# Fitting an antibody to a charged helical surface

A helix lined with glutamate and lysine poses an awkward chemical problem. The charged tips of these side chains are costly to remove from water, while their hydrocarbon stems offer only narrow nonpolar surfaces to grip. Such a helix, with neighboring loops, a strand and another helical segment, forms the site considered here on an ABM domain-containing protein from Alphaproteobacteria.

Target sequence: MKKLSIIRFKPKPEHYGEFVKSLKHFISLPDRKGIVDSFIMTKDEEVFSIVVRHADQLESDSKQGVEYLNTVRHMLQEYNEIDRHTIPLTGDLVE

The binder is an antibody Fv, with a heavy chain (HC) and a light chain (LC).

Starting design: VH: QVQLVESGGGVVQPGGSLRLSCAASGFTFSSYSMHWVRQVPGKGLEWVAIIKAEGDITYYADSVQGRFTISRDNSKKTLFLRMNSLRAEDTAVYYCAKILDGGKGGFYWGQGTLVTVSS VL: DIQMTQSPSTLSASVGDRVTITCRASQGIQKFLAWYQQKPGKAPKLLIYKASSLESGVPSRFSGSGSGTEFTLTITSLQPEDFATYYCQQYYDSWTFGQGTKVEIK

Predicted complex (target, then binder):
Amino acid sequence: MKKLSIIRFKPKPEHYGEFVKSLKHFISLPDRKGIVDSFIMTKDEEVFSIVVRHADQLESDSKQGVEYLNTVRHMLQEYNEIDRHTIPLTGDLVE
Amino acid sequence: QVQLVESGGGVVQPGGSLRLSCAASGFTFSSYSMHWVRQVPGKGLEWVAIIKAEGDITYYADSVQGRFTISRDNSKKTLFLRMNSLRAEDTAVYYCAKILDGGKGGFYWGQGTLVTVSS
Amino acid sequence: DIQMTQSPSTLSASVGDRVTITCRASQGIQKFLAWYQQKPGKAPKLLIYKASSLESGVPSRFSGSGSGTEFTLTITSLQPEDFATYYCQQYYDSWTFGQGTKVEIK
Repeated sequence: MKKLSIIRFKPKPEHYGEFVKSLKHFISLPDRKGIVDSFIMTKDEEVFSIVVRHADQLESDSKQGVEYLNTVRHMLQEYNEIDRHTIPLTGDLVE
Repeated sequence: QVQLVESGGGVVQPGGSLRLSCAASGFTFSSYSMHWVRQVPGKGLEWVAIIKAEGDITYYADSVQGRFTISRDNSKKTLFLRMNSLRAEDTAVYYCAKILDGGKGGFYWGQGTLVTVSS
Repeated sequence: DIQMTQSPSTLSASVGDRVTITCRASQGIQKFLAWYQQKPGKAPKLLIYKASSLESGVPSRFSGSGSGTEFTLTITSLQPEDFATYYCQQYYDSWTFGQGTKVEIK
């Protein structure tokens, strides 16, 4: 069973290149288990991390994602008081 | 009021080593990622390396990966670049650089220090 | 890496002229582009950020435009102090620079 996640970020303009470089490094880390595919998309100054992974790895990968987020929050704008620095969306992959 | 002052440039033979320093003032040094950017005669500007504020994460241009090491001492407000296995194509003016705040995105630059690699 | 190509490489102009320099990115960079001025023996100085925003203290005769892959820097009435080399720089993914455009006295 596979899950697809879309994680939205809005980098501060002055940190944009650094953030994109940082995210590319994070998605390439070899200790991220269960990843089937990953992509980075940009639109309207937002950056979208798109990840397909095995469902049994969702909790572990989500924990690694939060740990990464905490290292890059200073490069990001807040969406609002509730979502803060990311807007995640995760669902079942339709194959 | 931001000031970045590079030092340690000079003439060195191919295969040699050199360590550059950058003294920073006028901002909270420990809160910023810091960069080295070089200007190669005839080829213009090339980004070289970045070190994050905490000093725990570094990235390098492919052209210098494995030969150069960026480091920092936050207590002394100093940025360093150790350059090993120097080649003729590393000849350049090396600038210490910092991003500009306020949603901009450009660099603020020091005055530069010249490194010449020649036999 | 994102390649930045400037044109022309050298431009001859007279005081009072309108000067246009172009910068082309090898892929879309939205508006994450800066323009710098560099005089001999000096560090580059920021003129324009986010493609079209004028840095504080830069004369209003400088302007920038463009998005995506094509960008321009315009000087509407060239002054003696504007003879210099101009660089574009993308900061969309890492950092890369154009090769420069030298603006010379005709």

All structures and changes in binding described here come from computation, and none has been measured. Numbering runs sequentially along each chain and follows no antibody convention. Binder residues carry the label HC or LC, and unlabeled residues belong to the target.

In the starting model, the HC meets the target at Glu14, Glu18, Lys21 and His25. The LC lies along the stretch from Pro13 to Lys24 and reaches across to Thr42 and Glu45. Each round mutates the running best, which at first is this design.

## Round 1: HC Y59H, I99N and G103I

HC Tyr59 rests against Lys21 and His25. In CDR-H3, HC Ile99 lies against Glu14, and the backbone of HC Gly103 hydrogen-bonds to the same glutamate. Replacing them with histidine, asparagine and isoleucine, respectively, is computed to be strongly unfavorable.

No reliable bound structure emerges. Lost nonpolar surface or crowding at the glycine could be responsible, but the effects cannot be separated.

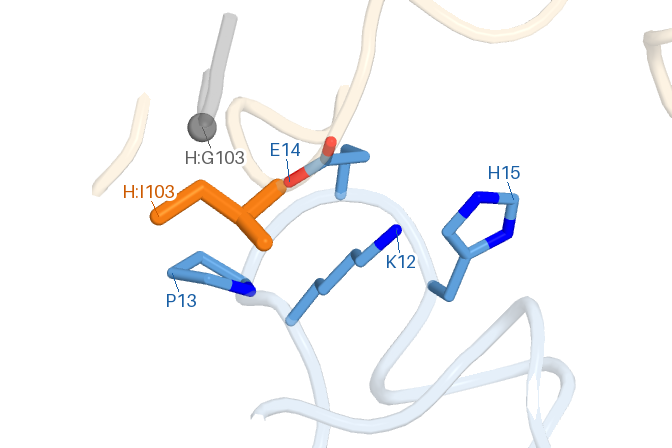
HC G103I overlaid on the earlier pose near Pro13, Glu14 and His15, with the old side chain in gray, the new in orange and target residues in blue. Only one of the repeated predictions is pictured each time, with dashes for its possible hydrogen bonds; a bond that most other predictions lack is treated as absent in the text.

## Round 2: HC I99Y with LC Q30Y and Y91Q

Tyrosine replaces both HC Ile99, beside Glu14, and LC Gln30, which hydrogen-bonds to the Glu45 backbone. Glutamine replaces LC Tyr91, whose backbone bonds to that of Gly17. The set is computed to be highly unfavorable, and the starting design stays.

The variant cannot be placed on the target with confidence. The new rings may be too bulky, or removing the old one may unsettle CDR-L3.

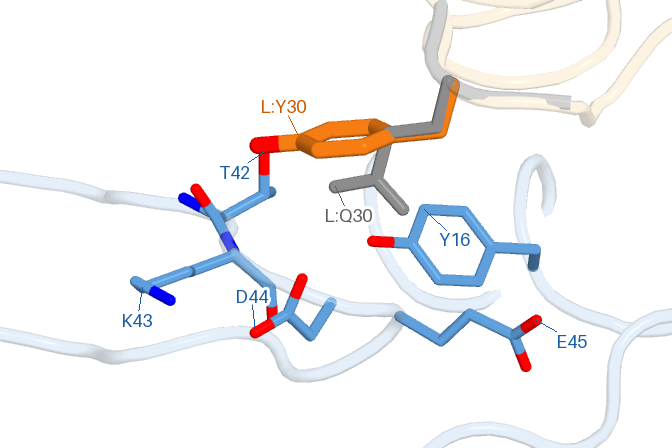
LC Q30Y overlaid on the earlier pose, with target Tyr16, Thr42 and Glu45.

## Round 3: HC Y59V and G105A with LC D93E

Valine replaces the HC Tyr59 ring over Lys21 and His25, and alanine replaces HC Gly105, which grazes Pro13 and Glu14. LC Asp93, which touches Val20 and forms a salt bridge with Lys24, lengthens to glutamate. Together these are computed to be unfavorable by a wide margin and are dropped.

The binding geometry is uncertain, so whether the longer acid keeps the salt bridge is unknown.

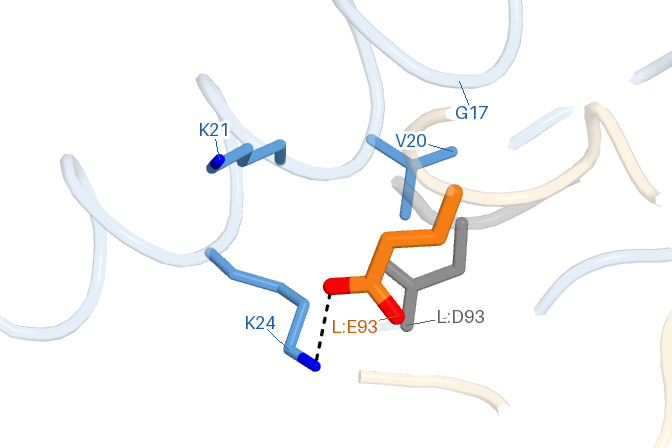
LC D93E with target Val20, Lys21 and Lys24.

## Round 4: HC Y59V

Here the only mutation is valine for HC Tyr59, the neighbor of Lys21 and His25. Even alone it is computed to be strongly unfavorable, leaving the running best unchanged.

Again there is no dependable pose. A short, branched side chain probably cannot span the surface that the ring covers. This mutation could account for round 3, although that does not show the other two to be harmless.

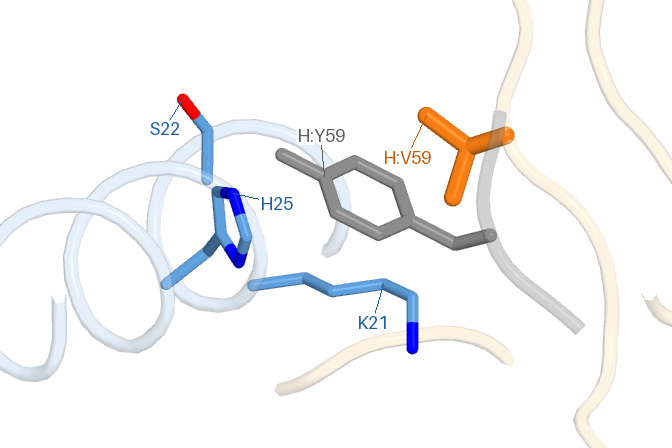
HC Y59V with target Lys21, Ser22 and His25.

## Round 5: LC Y92F

LC Tyr92, in CDR-L3, sits against Tyr16 and Thr42 and hydrogen-bonds to the threonine. Removing its hydroxyl is computed to be favorable, and the variant becomes the running best.

LC Phe92 keeps both neighbors but loses the hydrogen bond, and the bond from HC Gly103 to Glu14 also disappears. The ring seems to matter more than the hydroxyl, whose bond may barely repay the cost of leaving water. The contacts alone do not explain the gain.

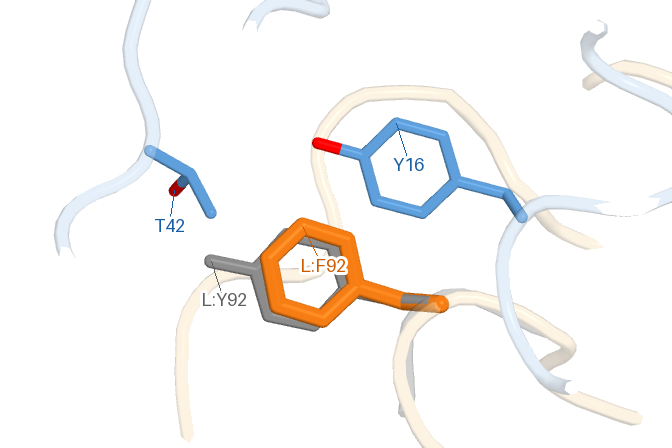
LC Y92F with target Tyr16 and Thr42.

## Round 6: HC S33D, K52F and D101R

Glu18 accepts a hydrogen bond from HC Ser33 and forms a salt bridge with HC Lys52, while HC Asp101 has no persistent target contact. Changing these binder residues to aspartate, phenylalanine and arginine is computed to be favorable, and all three mutations are carried forward.

HC Phe52 lies against Glu18, His74 and Met75. HC Asp33 hydrogen-bonds to His74, although it also presses close to the like charge of Glu18. HC Arg101 brushes Glu14, HC Ile57 now reaches Thr71, and HC Gly103 regains its bond to Glu14. The wider footprint and a better charge match near Glu14 plausibly outweigh the repulsion, but this round credits no single mutation.

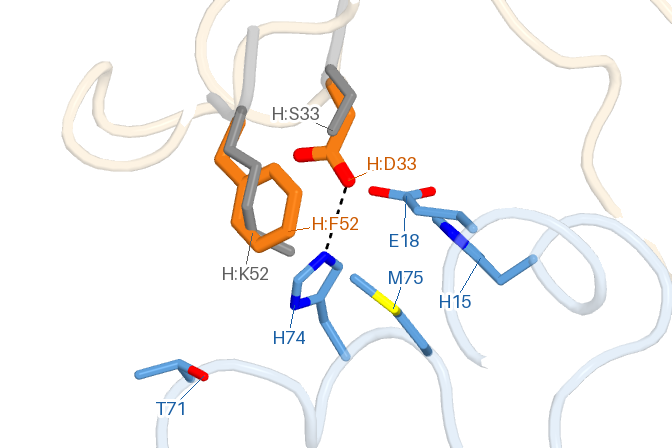
HC K52F and S33D with target Glu18, Thr71, His74 and Met75.

## Round 7: HC L100E with LC F32Y and F92Y

HC Leu100, in glancing contact with Glu14, becomes glutamate. Hydroxyls are added to LC Phe32, nestled among Pro13, Tyr16 and Glu45, and to LC Phe92, beside Tyr16 and Thr42. The result is computed to be markedly unfavorable, so the round 6 design stands.

LC Tyr92 recovers its bond to Thr42, but LC Tyr32 no longer touches Glu45. The salt bridge from LC Lys50 to Glu45 is lost, as is the contact of HC Ile99 with His15. HC Glu100 sits at the edge of Glu14, so both charge repulsion and a loosened hold on Glu45 are possible causes.

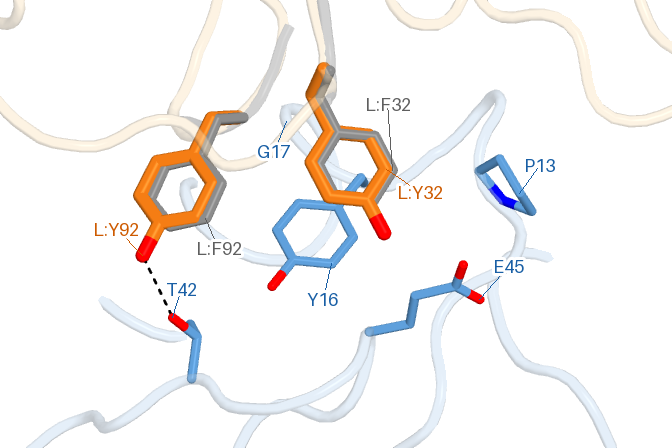
LC F92Y and F32Y with target Pro13, Tyr16, Thr42 and Glu45.

## Round 8: HC I50Y and Y59Q with LC Q30L

HC Ile50, against Glu18, grows to tyrosine. HC Tyr59, now covering Lys21, Ser22 and His25, becomes glutamine, and LC Gln30, bonded to the Glu45 backbone, becomes leucine. This combination is computed to be strongly unfavorable and is set aside.

No trustworthy complex is predicted. Losing the ring at HC 59 is a likely contributor, given round 4, and leucine has no side-chain group that can hydrogen-bond.

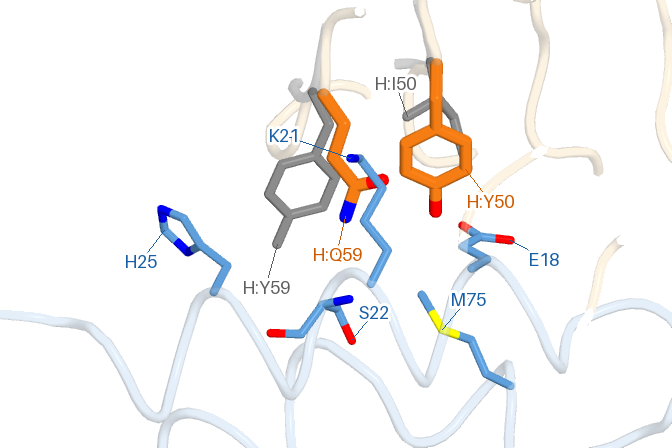
HC Y59Q and I50Y overlaid on the earlier pose, with target Glu18, Lys21, Ser22 and His25.

## Round 9: HC F52Y and G102A with LC F32L

HC Phe52 gains a hydroxyl near Glu18, His74 and Met75, and HC Gly102, which skims Glu14, gains a methyl group. Leucine replaces LC Phe32 against Pro13, Tyr16 and Glu45. The computed effect is very unfavorable, and the running best holds.

Without a credible pose the cause stays open. A buried hydroxyl, a constrained loop and a lost flat ring are all candidates.

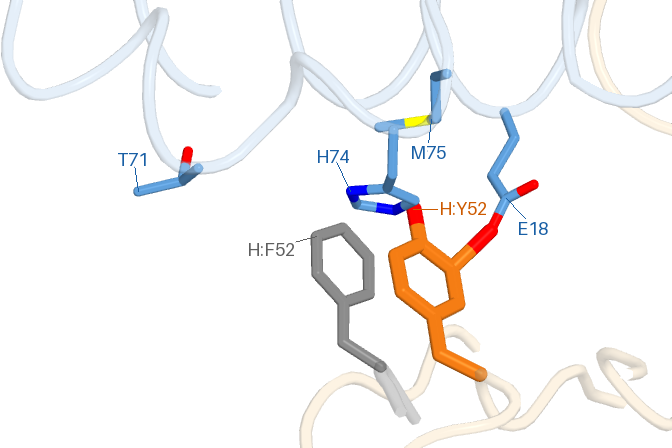
HC F52Y with target Glu18, Thr71, His74 and Met75.

## Round 10: HC I50N, Y59Q and G103M

Polar amides replace HC Ile50, on Glu18, and HC Tyr59, on Lys21, Ser22 and His25. Methionine replaces HC Gly103, whose backbone bonds to Glu14. These mutations are computed to be highly unfavorable, and none is kept.

The antibody finds no well-defined position. As in round 1, the variant gives up nonpolar surface and adds bulk at the glycine, and either could contribute.

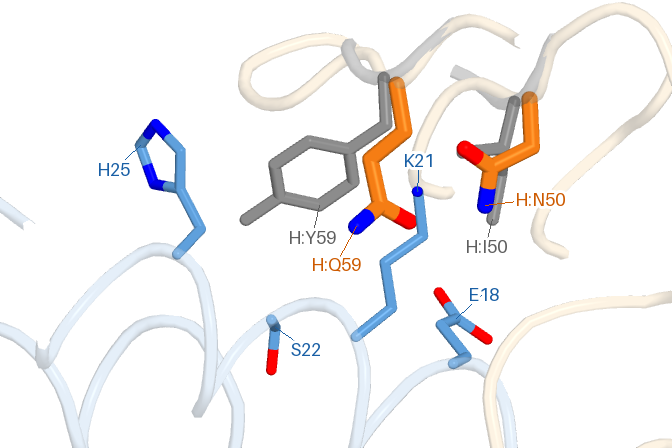
HC Y59Q and I50N overlaid on the earlier pose, with target Glu18, Lys21, Ser22 and His25.

## Round 11: HC R101T

HC Arg101, in CDR-H3, makes only marginal contact with Glu14. Exchanging it for threonine is computed to be strongly unfavorable, so arginine stays.

HC Thr101 actually makes fuller contact with Glu14, so packing does not explain the loss. Charge may, since arginine can attract nearby carboxylates without touching them. That reading also fits the gain in round 6, where arginine replaces an aspartate.

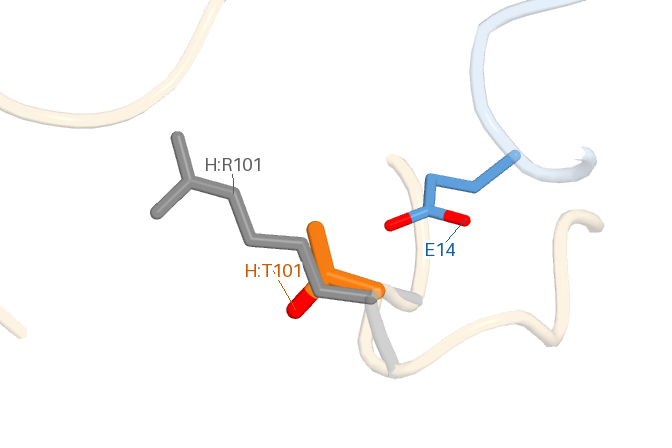
HC R101T with target Glu14.

## Round 12: HC I50H with LC Q30N and D93N

Histidine replaces HC Ile50 beside Glu18. Asparagine replaces both LC Gln30, at the Glu45 backbone, and LC Asp93, which touches Val20 and pairs with Lys24. The variant is computed to be far less favorable than the running best and is discarded.

Its placement is unreliable. Although the LC mutations look conservative, one shortens a hydrogen-bonding arm and the other removes a salt bridge's charge. Either, or the more polar residue at HC 50, may matter.

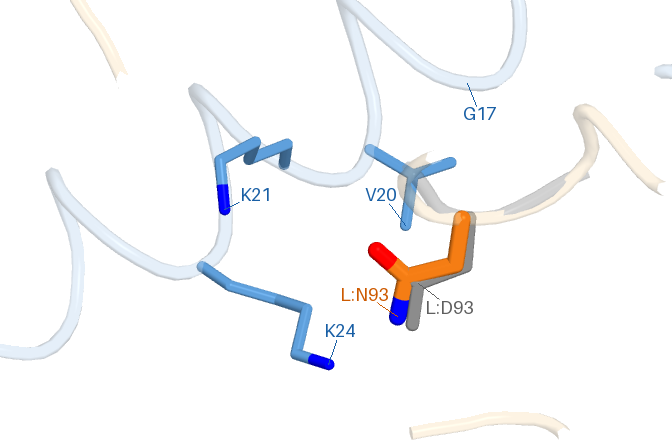
LC D93N overlaid on the earlier pose, with target Val20, Lys21 and Lys24.

## Round 13: HC I50L and Y59F with LC F92Y

HC Ile50, against Glu18, becomes its isomer leucine. HC Tyr59 loses its hydroxyl over Lys21, Ser22 and His25, while LC Phe92 regains one beside Tyr16 and Thr42. The set is computed to be favorable and becomes the running best.

HC Leu50 and HC Phe59 keep their predecessors' contacts, and LC Tyr92 again bonds to Thr42. LC Trp95 gains contact with Lys21, while HC Phe52 parts from Glu18. Preserving size and nonpolar character probably allows a modest repacking. Because round 5 favors phenylalanine at LC 92, the restored hydrogen bond cannot be assumed to supply the gain.

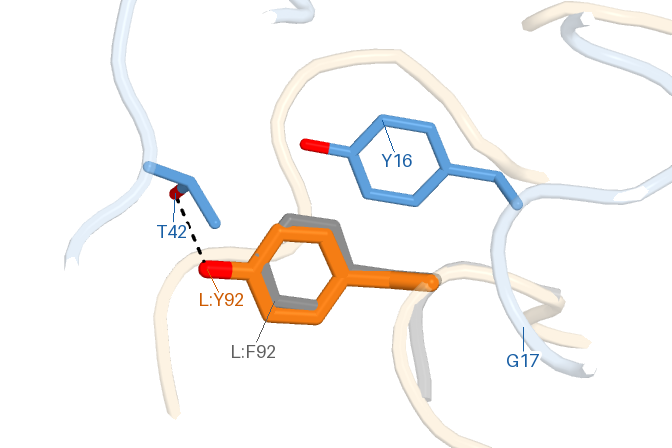
LC F92Y with target Tyr16, Gly17 and Thr42.

## Round 14: LC F32Y, Y91W and D93Q

Tyrosine replaces LC Phe32 among Pro13, Tyr16 and Glu45. Tryptophan replaces LC Tyr91, backbone-bonded to Gly17, and glutamine replaces LC Asp93, the neighbor of Val20 and charge partner of Lys24. The outcome is computed to be strongly unfavorable, and the round 13 design remains.

LC Trp91 keeps the Gly17 bond and adds one to the Pro13 backbone, LC Gln93 hydrogen-bonds to Lys24, and HC His35 bonds to Glu18. However, the Lys24 salt bridge and the backbone bond from LC Ser94 to Gly17 vanish, and Glu45 loses its interactions with LC positions 30, 32 and 50. The new hydrogen bonds apparently cannot offset these losses. Glu45 also loses contacts in round 7, which casts suspicion on the shared LC F32Y without isolating it.

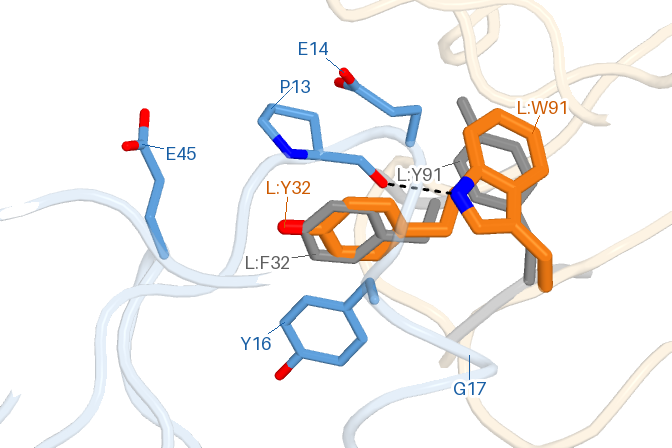
LC F32Y and Y91W with target Pro13, Tyr16, Gly17 and Glu45.

## Round 15: LC Y92L

Leucine replaces LC Tyr92, which lies against Tyr16 and Thr42 and bonds to the latter. This single mutation is computed to be very unfavorable and is not adopted.

LC Leu92 touches Tyr16 but misses Thr42. HC His35 gains a bond to Glu18, but HC Phe52 leaves His74 and LC Ser94 loses its bond to Gly17. Since phenylalanine serves well here, the likely requirement is a ring that spans both target residues.

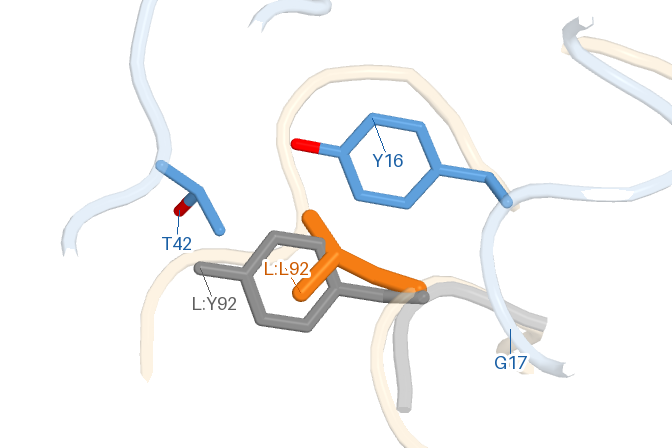
LC Y92L with target Tyr16, Gly17 and Thr42.

## The resulting design

The overall best comes from round 13 and is computed to be far more favorable than the start. It carries HC S33D, I50L, K52F, Y59F and D101R, with the LC back at its original sequence.

Final design: VH: QVQLVESGGGVVQPGGSLRLSCAASGFTFSSYDMHWVRQVPGKGLEWVALIFAEGDITFYADSVQGRFTISRDNSKKTLFLRMNSLRAEDTAVYYCAKILRGGKGGFYWGQGTLVTVSS VL: DIQMTQSPSTLSASVGDRVTITCRASQGIQKFLAWYQQKPGKAPKLLIYKASSLESGVPSRFSGSGSGTEFTLTITSLQPEDFATYYCQQYYDSWTFGQGTKVEIK

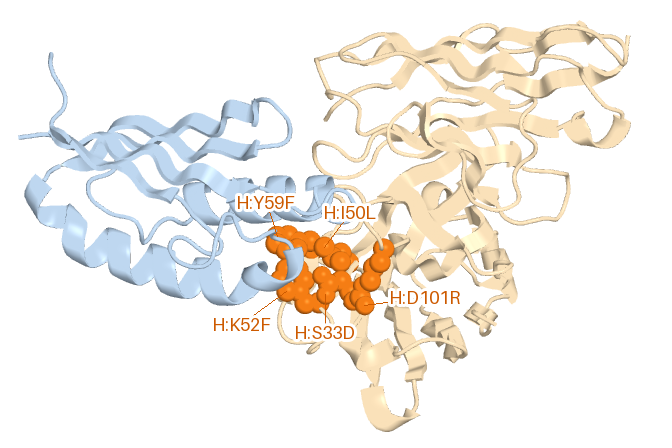
The whole final complex, with the target in pale blue, the binder in pale orange and side chains that differ from the start as orange spheres.

## What this target asks of a binder

The clearest lessons come from single mutations. The predictions favor phenylalanine or tyrosine at HC 59, across Lys21, Ser22 and His25, and at LC 92, between Tyr16 and Thr42. They also favor arginine over threonine at HC 101 near Glu14, probably for its charge.

Other preferences rest on grouped mutations and on the confidently modelled final interface. They include leucine or isoleucine at HC 50 against Glu18, and HC Phe52 with HC Asp33 facing the helix around His74. On the other side, the predictions favor keeping LC Gln30, LC Phe32 and LC Lys50 around Glu45, and LC Asp93 opposite Lys24. HC Trp47, HC Ile99 and LC Trp95 supply further packing, while backbone bonds tie HC Gly103 to Glu14 and both LC Tyr91 and LC Ser94 to Gly17.

The predictions disfavor trading the rings at HC 59 and LC 92 for smaller aliphatic side chains. More tentatively, they argue against polar residues at HC 50, bulk at the CDR-H3 glycines, a hydroxyl at LC 32, and giving up the salt bridges to Lys24 and Glu45 in exchange for neutral hydrogen bonds.